# Nanobody variants against a PC4 domain protein

The target was the transcriptional coactivator p15 (PC4) C-terminal domain-containing protein from Desulfarculaceae.

Target sequence: MATDYDELTIHYEEDGEVVVEELDKVILQKGTWTSVLYRYRQIDRKTGEMGPPKAALRRYQKTHGMYRKRDSINLSEKSAALLVEKLNQWFELG

Starting nanobody, numbered sequentially along the chain: QLQLVESGGGLVQPGGSLRLSCEASGFTFSKHTMYWYRQAPGKQRELVAFIMSGGRTNYADSVKGRFTISRDNAKNTVYLQMNSLRPEDTAIYYCVTTVSWEGDTFLYWGKGTPVTVSS

Predicted starting complex, target first:
Amino acid sequence: MATDYDELTIHYEEDGEVVVEELDKVILQKGTWTSVLYRYRQIDRKTGEMGPPKAALRRYQKTHGMYRKRDSINLSEKSAALLVEKLNQWFELG
Amino acid sequence: QLQLVESGGGLVQPGGSLRLSCEASGFTFSKHTMYWYRQAPGKQRELVAFIMSGGRTNYADSVKGRFTISRDNAKNTVYLQMNSLRPEDTAIYYCVTTVSWEGDTFLYWGKGTPVTVSS
Repeated sequence: MATDYDELTIHYEEDGEVVVEELDKVILQKGTWTSVLYRYRQIDRKTGEMGPPKAALRRYQKTHGMYRKRDSINLSEKSAALLVEKLNQWFELG
Repeated sequence: QLQLVESGGGLVQPGGSLRLSCEASGFTFSKHTMYWYRQAPGKQRELVAFIMSGGRTNYADSVKGRFTISRDNAKNTVYLQMNSLRPEDTAIYYCVTTVSWEGDTFLYWGKGTPVTVSS
């Protein structure tokens, strides 16, 4: 059960082999609604090797003491680069 | 009851070595991926290394070539050999595995063992 932020993961295995590998996790917003940014790799089933790093933004809702995944947005490197460029520009983050 | 008990942490000088151990119980150890995470003062917890049930390993870039993860399925134990230690390796090191409940995957954390690298 995911009753604490540290228990949340994008990690996923099939038959003892890692299919989605969590590389990093950042809690962007805590609370009843929790936003988590993940850096991960996913196995390329064609080659059996891990693909390039990707990012996912997930949102959870805490219900009855447990986090429930509500949303997931996956970002490619290109999409992430555009997002960062525009947010820097709009918020004048430097 | 699922338990992960870390040991082997301590104070060491830069360039030194430590070997961490994690003894596991309460699950089929040989079928689980085992992880080492660490948390430095003021930082978020970060993945250091993992070893899959089949023995394949993965390392964070910051520790590649210096740290080695291994497992002994007969002893239900995972190890982290830490060589060429640097002050930035100072952290609490956690043994971690996955648990499944009603189709969802979660991380289960040990209590941690502190490592300090200082002259």

Every structure and binding outcome here was computed, and nothing was measured.

## CDR2 and CDR3 along the target's acidic stretch

Round 1. The Met52→Asp form of the binder was predicted to grip the target more tightly, and it became the working design. In CDR2, Met52 had rested against target Glu17 and Val18, whereas Asp kept only the Glu17 contact. An acid beside an acid does not readily explain a gain, so shifts elsewhere may have mattered. Binder Thr33 picked up target Gly16 and Val18, and a hydrogen bond to target His11 passed from binder Tyr35 to Tyr37.

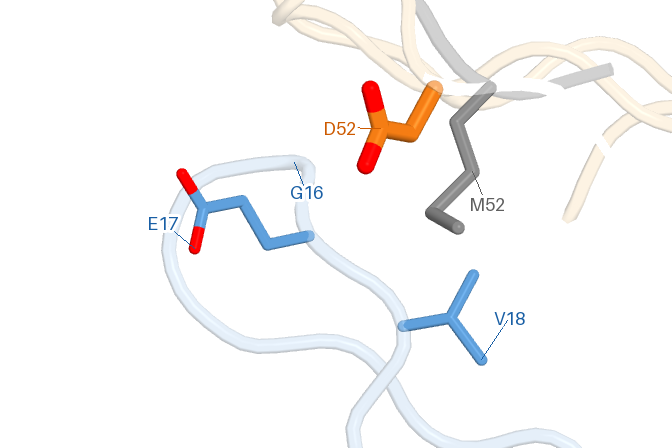
Met52→Asp, with the old side chain gray, the new one orange, and target Gly16, Glu17 and Val18 blue. In every panel, a dashed line is a polar contact in that particular model; the text counts only contacts that most of the models share.

Round 2. Predicted affinity for Thr98→Arg was severely compromised. This CDR3 threonine had hydrogen-bonded to target Glu13. Arginine might seem a natural partner for that acid, but the variant could not be placed reliably, perhaps because the long side chain lacked room.

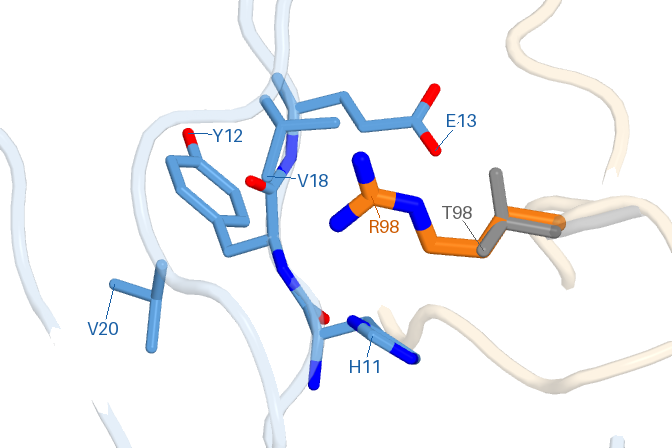
Thr98→Arg laid onto the earlier design's pose, near target His11, Tyr12 and Glu13.

Round 3. The Leu107→His variant's modelled binding fell far short of the working design's. Leu107, in CDR3, had paired its backbone with that of target Glu7 and lain against Glu7 and Thr9. The more polar histidine ring gave no trustworthy complex.

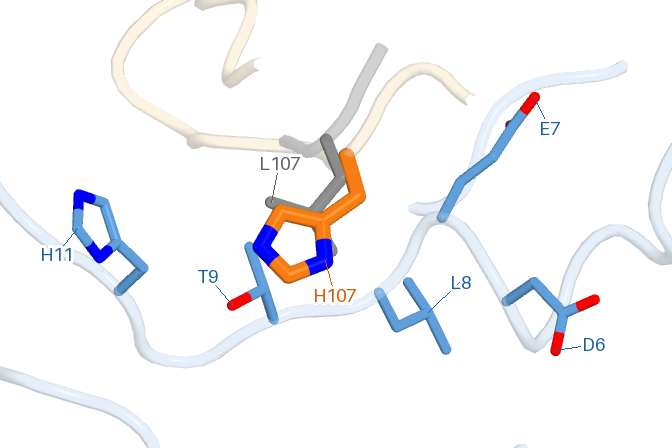
Leu107→His beside target Glu7, Thr9 and His11.

Round 4. Leu107→Lys was expected to make a much poorer binder. Although the leucine had sat beside acidic target Glu7, a positive charge there left the binding mode unresolved. Its nonpolar contact was probably worth more than a possible ion pair.

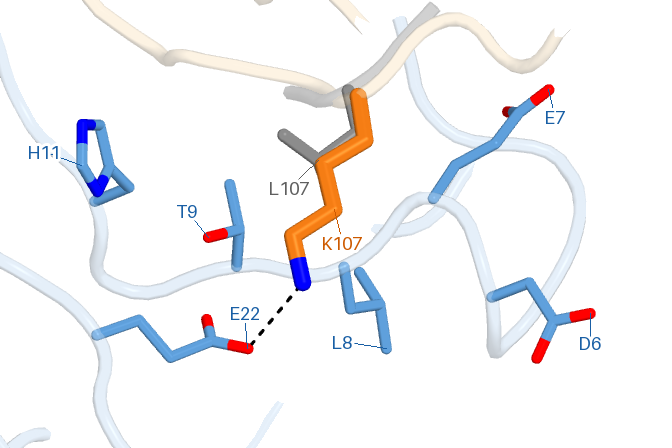
Leu107→Lys with target Glu7, Thr9 and Glu22.

Round 5. The Ser53→Asp form was predicted to hold the target far less tightly. In CDR2, Ser53 had hydrogen-bonded to the backbone of target Gly16 through both its backbone and its hydroxyl. Aspartate produced no dependable structure, plausibly because it cannot donate that side-chain bond and brings negative charge near target Asp15 and Glu17.

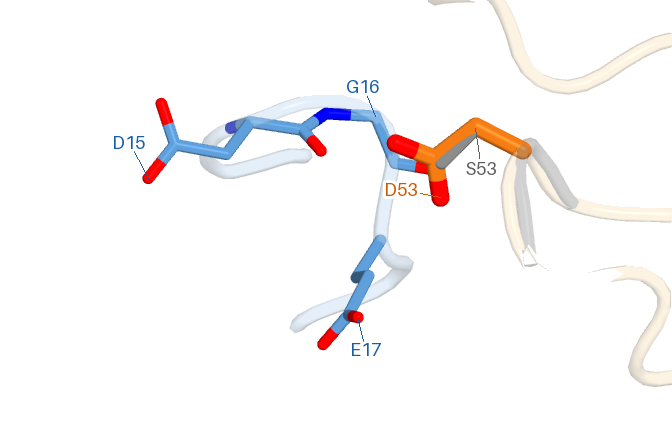
Ser53→Asp overlaid on the earlier design's pose, beside target Asp15, Gly16 and Glu17.

Round 6. Computed affinity for Leu107→Arg dropped sharply. As with lysine, no credible arrangement replaced the leucine's fit against target Glu7 and Thr9, again suggesting that opposite charge alone was not enough.

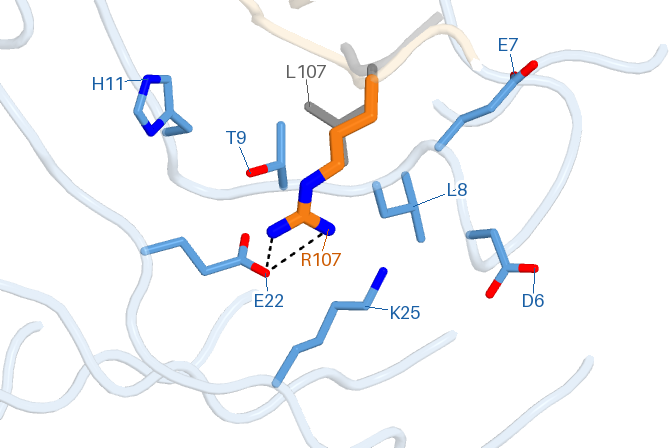
Leu107→Arg with target Glu7, Thr9, Glu22 and Lys25.

## CDR3 against the target's strands

Round 7. The Thr98→Leu + Phe106→Tyr variant's predicted binding far outperformed the working design's, and both edits were carried forward. Leu98 gave up the hydrogen bond to target Glu13 for broader contact with His11, Tyr12 and Glu13. Phe106 had touched target Ala2 and Leu8, while Tyr106 hydrogen-bonded to the backbone of target Tyr67. Target Glu13 also gained a bond from binder Thr33's backbone and lost one from Tyr35. This round alone could not divide the credit.

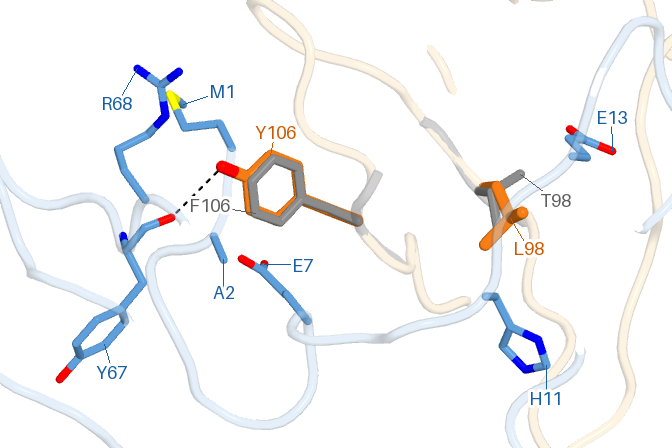
Thr98→Leu + Phe106→Tyr among target Ala2, His11, Glu13 and Tyr67.

Round 8. The reversion Tyr106→Phe was expected to give a poorer binder. The ring settled against target Leu8 and lost the bond to Tyr67, although binder Asp104 gained one to the backbone of target Lys69. This isolated the tyrosine hydroxyl as a contributor to the previous gain.

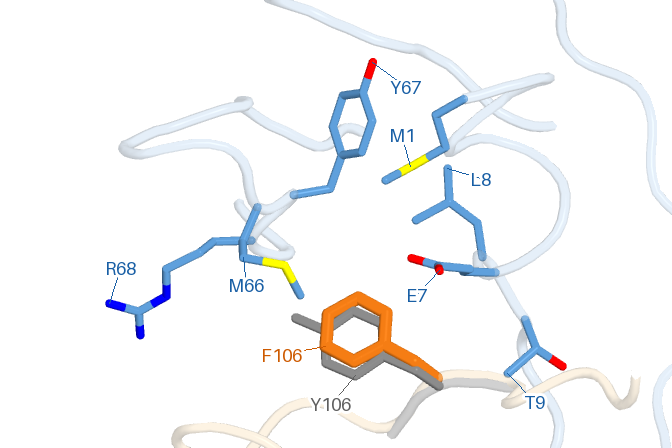
Tyr106→Phe near target Leu8, Met66 and Tyr67.

Round 9. The Leu107→Trp form gripped much less tightly in the prediction. Tryptophan kept leucine's contacts, hydrogen-bonded to target Thr9 and reached His11. Binder Tyr35 gained bonds to target His11 and Glu13, but binder Tyr37 lost His11, and Thr33 lost its Val18 contact and its backbone bond to Glu13. The bulky ring may have nudged the rest of the interface out of place.

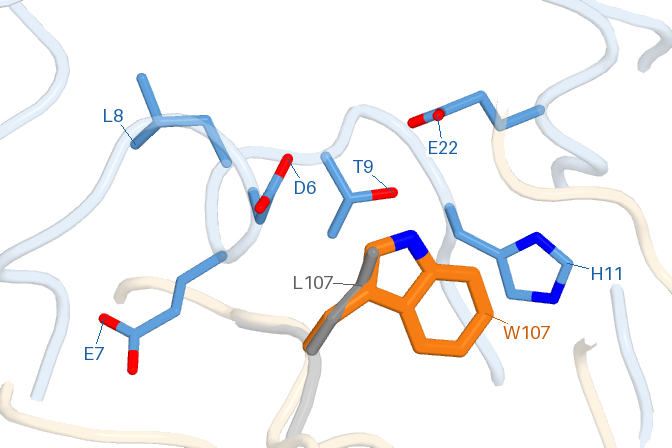
Leu107→Trp against target Glu7, Thr9 and His11.

## The loops around target Glu13 and Val18

Round 10. Predicted affinity for Thr33→His was badly compromised. In CDR1, Thr33 had hydrogen-bonded to target Glu13 and the Gly16 backbone while touching Val18. The histidine variant had no reliable placement, suggesting a site too snug for a ring.

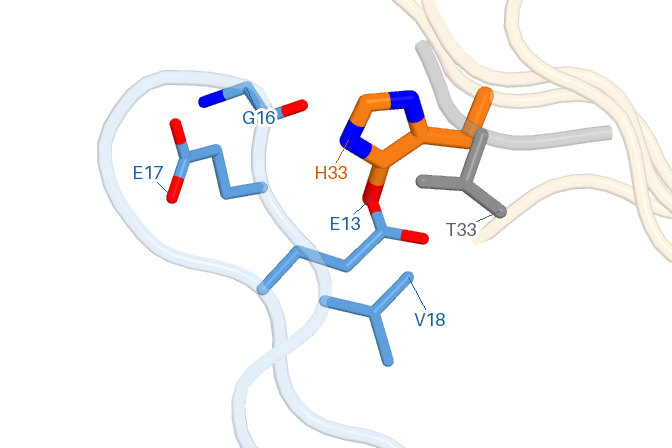
Thr33→His among target Glu13, Gly16 and Val18.

Round 11. The His32→Lys variant's modelled binding surpassed the working design's, and the edit was kept. This CDR1 histidine had only grazed target Glu13, whereas lysine formed a salt bridge with it. Longer reach and a dependable positive charge probably suited that carboxylate.

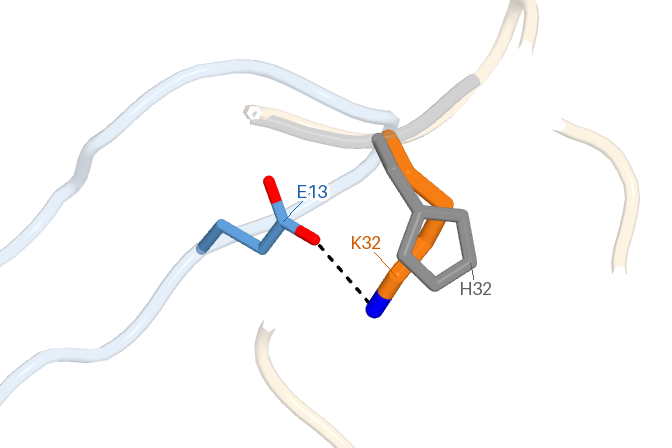
His32→Lys beside target Glu13.

Round 12. Asp52→Arg + Thr105→His was expected to bind more weakly. Both original residues had made only glancing contact. Arg52 leaned on target Val18, and His105, in CDR3, met target Tyr12 and bonded to the Glu13 backbone. Binder Asp104 also formed a salt bridge with target Lys69. These added contacts did not explain the decline, and neither edit was tested alone.

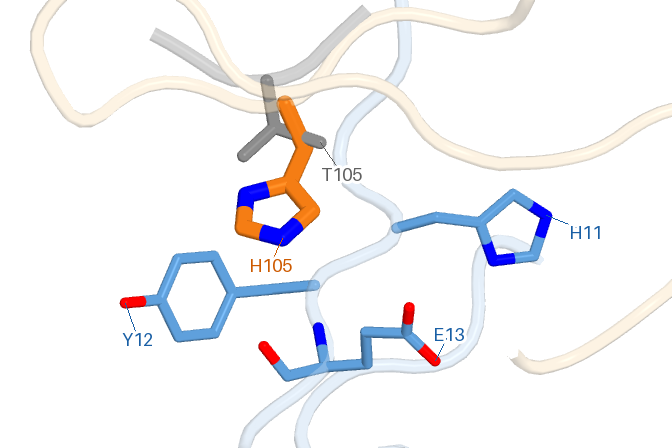
Thr105→His with target His11, Tyr12 and Glu13.

Round 13. The Lys32→Ile form was predicted to grip less tightly. Isoleucine merely brushed target Glu13, and the salt bridge disappeared, while binder Asp52 gained contact with target Glu17. Together with round 11, this pointed to charge as the useful property at position 32.

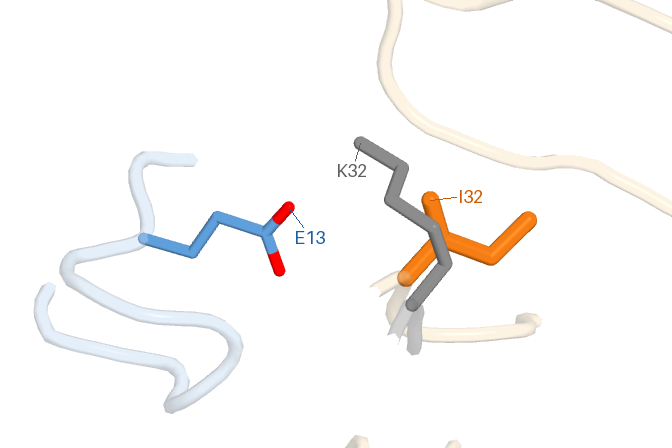
Lys32→Ile beside target Glu13.

Round 14. Computed affinity for Phe50→Tyr + Thr105→Arg was reduced. Tyr50, in CDR2, retained the ring's contacts with target Val18 and Glu21 and added a hydrogen bond to Glu21. Arg105 lay against target Tyr12. However, target Glu13 lost binder Lys32's salt bridge and Thr33's backbone bond while gaining a bond from Tyr35, and binder Asp52 came close to like-charged target Glu17. Those shifts may account for the loss, but either edit could have caused them.

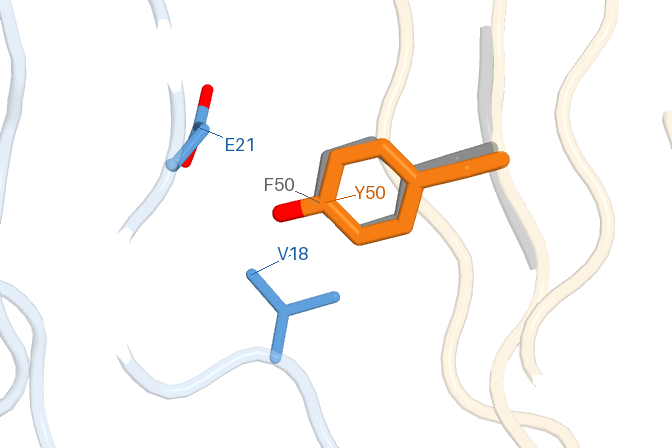
Phe50→Tyr against target Val18 and Glu21.

Round 15. The Tyr35→Arg variant's predicted binding underperformed the working design's. Arginine preserved this CDR1 position's contact with target His11 and formed a salt bridge with Glu13, while binder Lys32 lost its own. The two positive side chains appeared to compete for one acid.

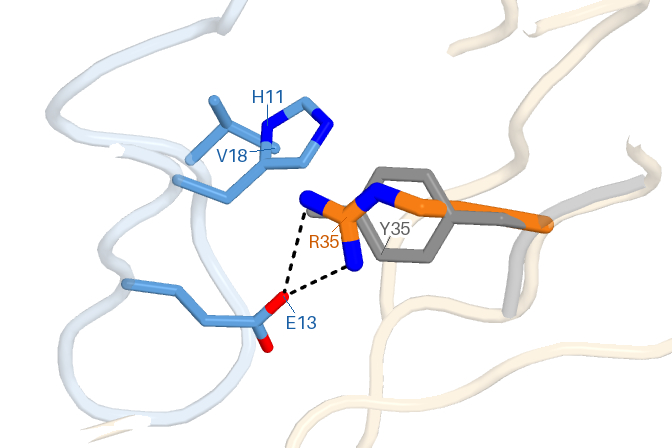
Tyr35→Arg near target His11, Glu13 and Val18.

Round 16. Thr105→Asn + Tyr106→Phe was expected to make a poorer binder. Asn105 skimmed target Thr9, His11 and Tyr12, much as threonine had. Phe106 stayed against target Glu7 but lost Met66 and the bond to Tyr67. Given round 8, the missing hydroxyl was the likelier cause.

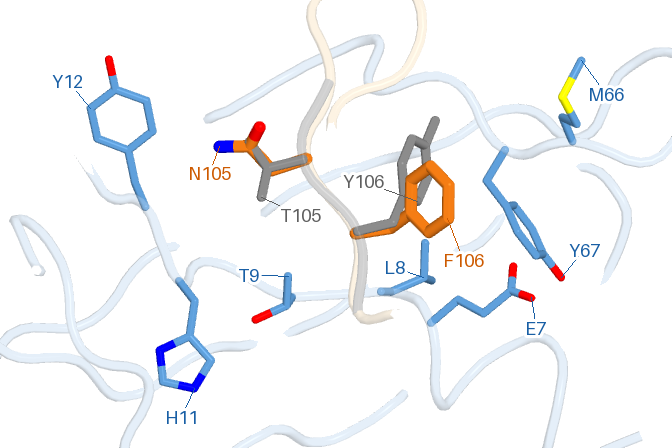
Thr105→Asn + Tyr106→Phe with target Glu7, Tyr12, Met66 and Tyr67.

Round 17. The Thr33→Asn form held the target less tightly in the model. Asparagine still bonded to target Glu13 and touched Val18, but lacked threonine's backbone bond to Glu13 and its bond to Gly16. Although binder Tyr35 gained a bond to Glu13, Lys32 lost its salt bridge, Ser53 its backbone pairing with target Gly16, and Leu98 its contact with target Tyr12. Even a modestly larger residue seemed to unsettle its neighbours.

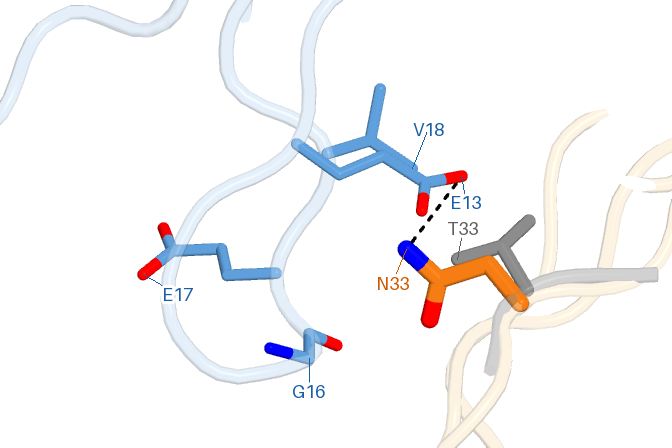
Thr33→Asn among target Glu13, Gly16 and Val18.

## The binder's acidic side chains

Round 18. Predicted affinity for Glu102→Asp was essentially unaltered, so the working design kept glutamate. At this CDR3 position both acids formed a salt bridge with target Arg68. Aspartate's additional packing and backbone hydrogen bond brought no clear benefit, suggesting that side-chain length mattered little.

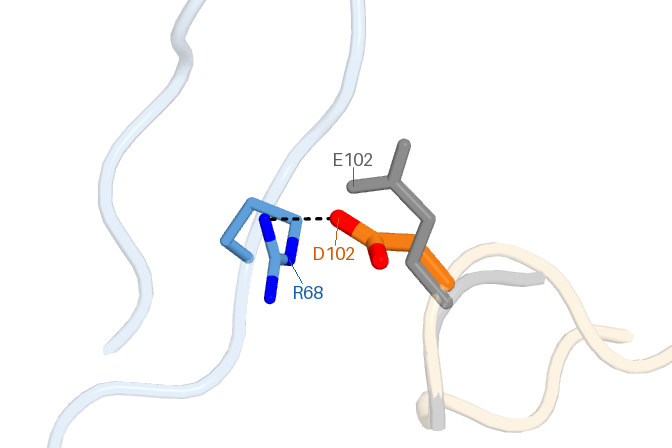
Glu102→Asp beside target Arg68.

Round 19. The Asp52→Glu + Asp104→Ser variant's modelled binding paralleled the working design's, and the edits were not kept. Glu52 made fuller contact than aspartate, reaching target Glu17 and Val18 and bonding to the Val18 backbone. Ser104, in CDR3, lost the bond to the backbone of target Lys69. The effects may have cancelled, or both may have been small.

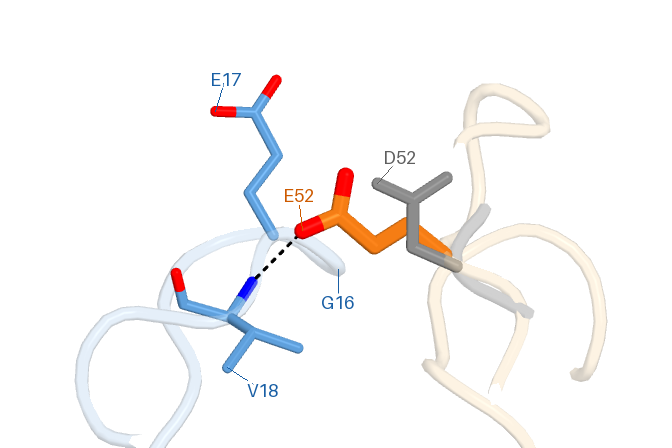
Asp52→Glu with target Gly16, Glu17 and Val18.

## The whole interface

The best design overall was that of round 11, carrying His32→Lys + Met52→Asp + Thr98→Leu + Phe106→Tyr. It was predicted to bind far better than the start, with a confidently modelled interface.

Final sequence: QLQLVESGGGLVQPGGSLRLSCEASGFTFSKKTMYWYRQAPGKQRELVAFIDSGGRTNYADSVKGRFTISRDNAKNTVYLQMNSLRPEDTAIYYCVTLVSWEGDTYLYWGKGTPVTVSS

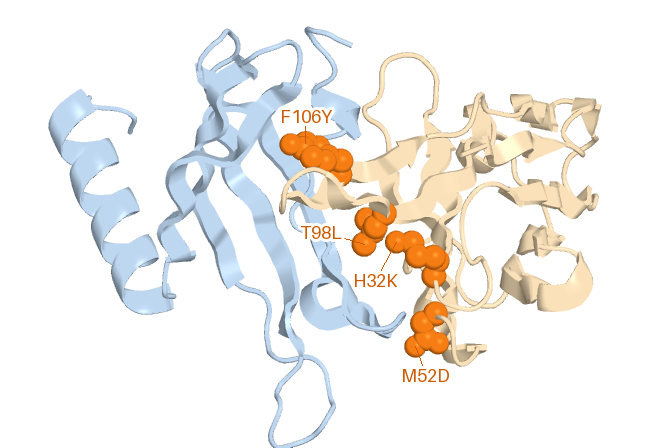
The final complex, with the target pale blue, the binder pale orange, and side chains that differ from the start as orange spheres.

The predictions favored a binder that fitted closely along the target's acidic stretch from Asp6 to Glu21 and also reached Met66 to Lys69. On the binder, that meant small hydroxyl-bearing residues at 33 and 53, lysine at 32 to pair with target Glu13, tyrosine at 106 to bond to the target's Tyr67 backbone, and a medium-sized nonpolar leucine at 107. Aspartate was preferred to methionine at 52, and either acid served at 102. Leucine appeared to suit 98, though it was introduced only alongside Tyr106. Binder Phe50 covered target Val18 and Glu21, while framework Arg45 and Trp109, never varied, held target Asp6.

The predictions disfavored adding positive charge simply because the surface was acidic, as arginine at 35, 98 and 107 and lysine at 107 showed. They also disfavored histidine or tryptophan at 107, larger residues at 33 and aspartate at 53. Extra contacts were a poor bargain when they came with disruption of the bonds around target Glu13.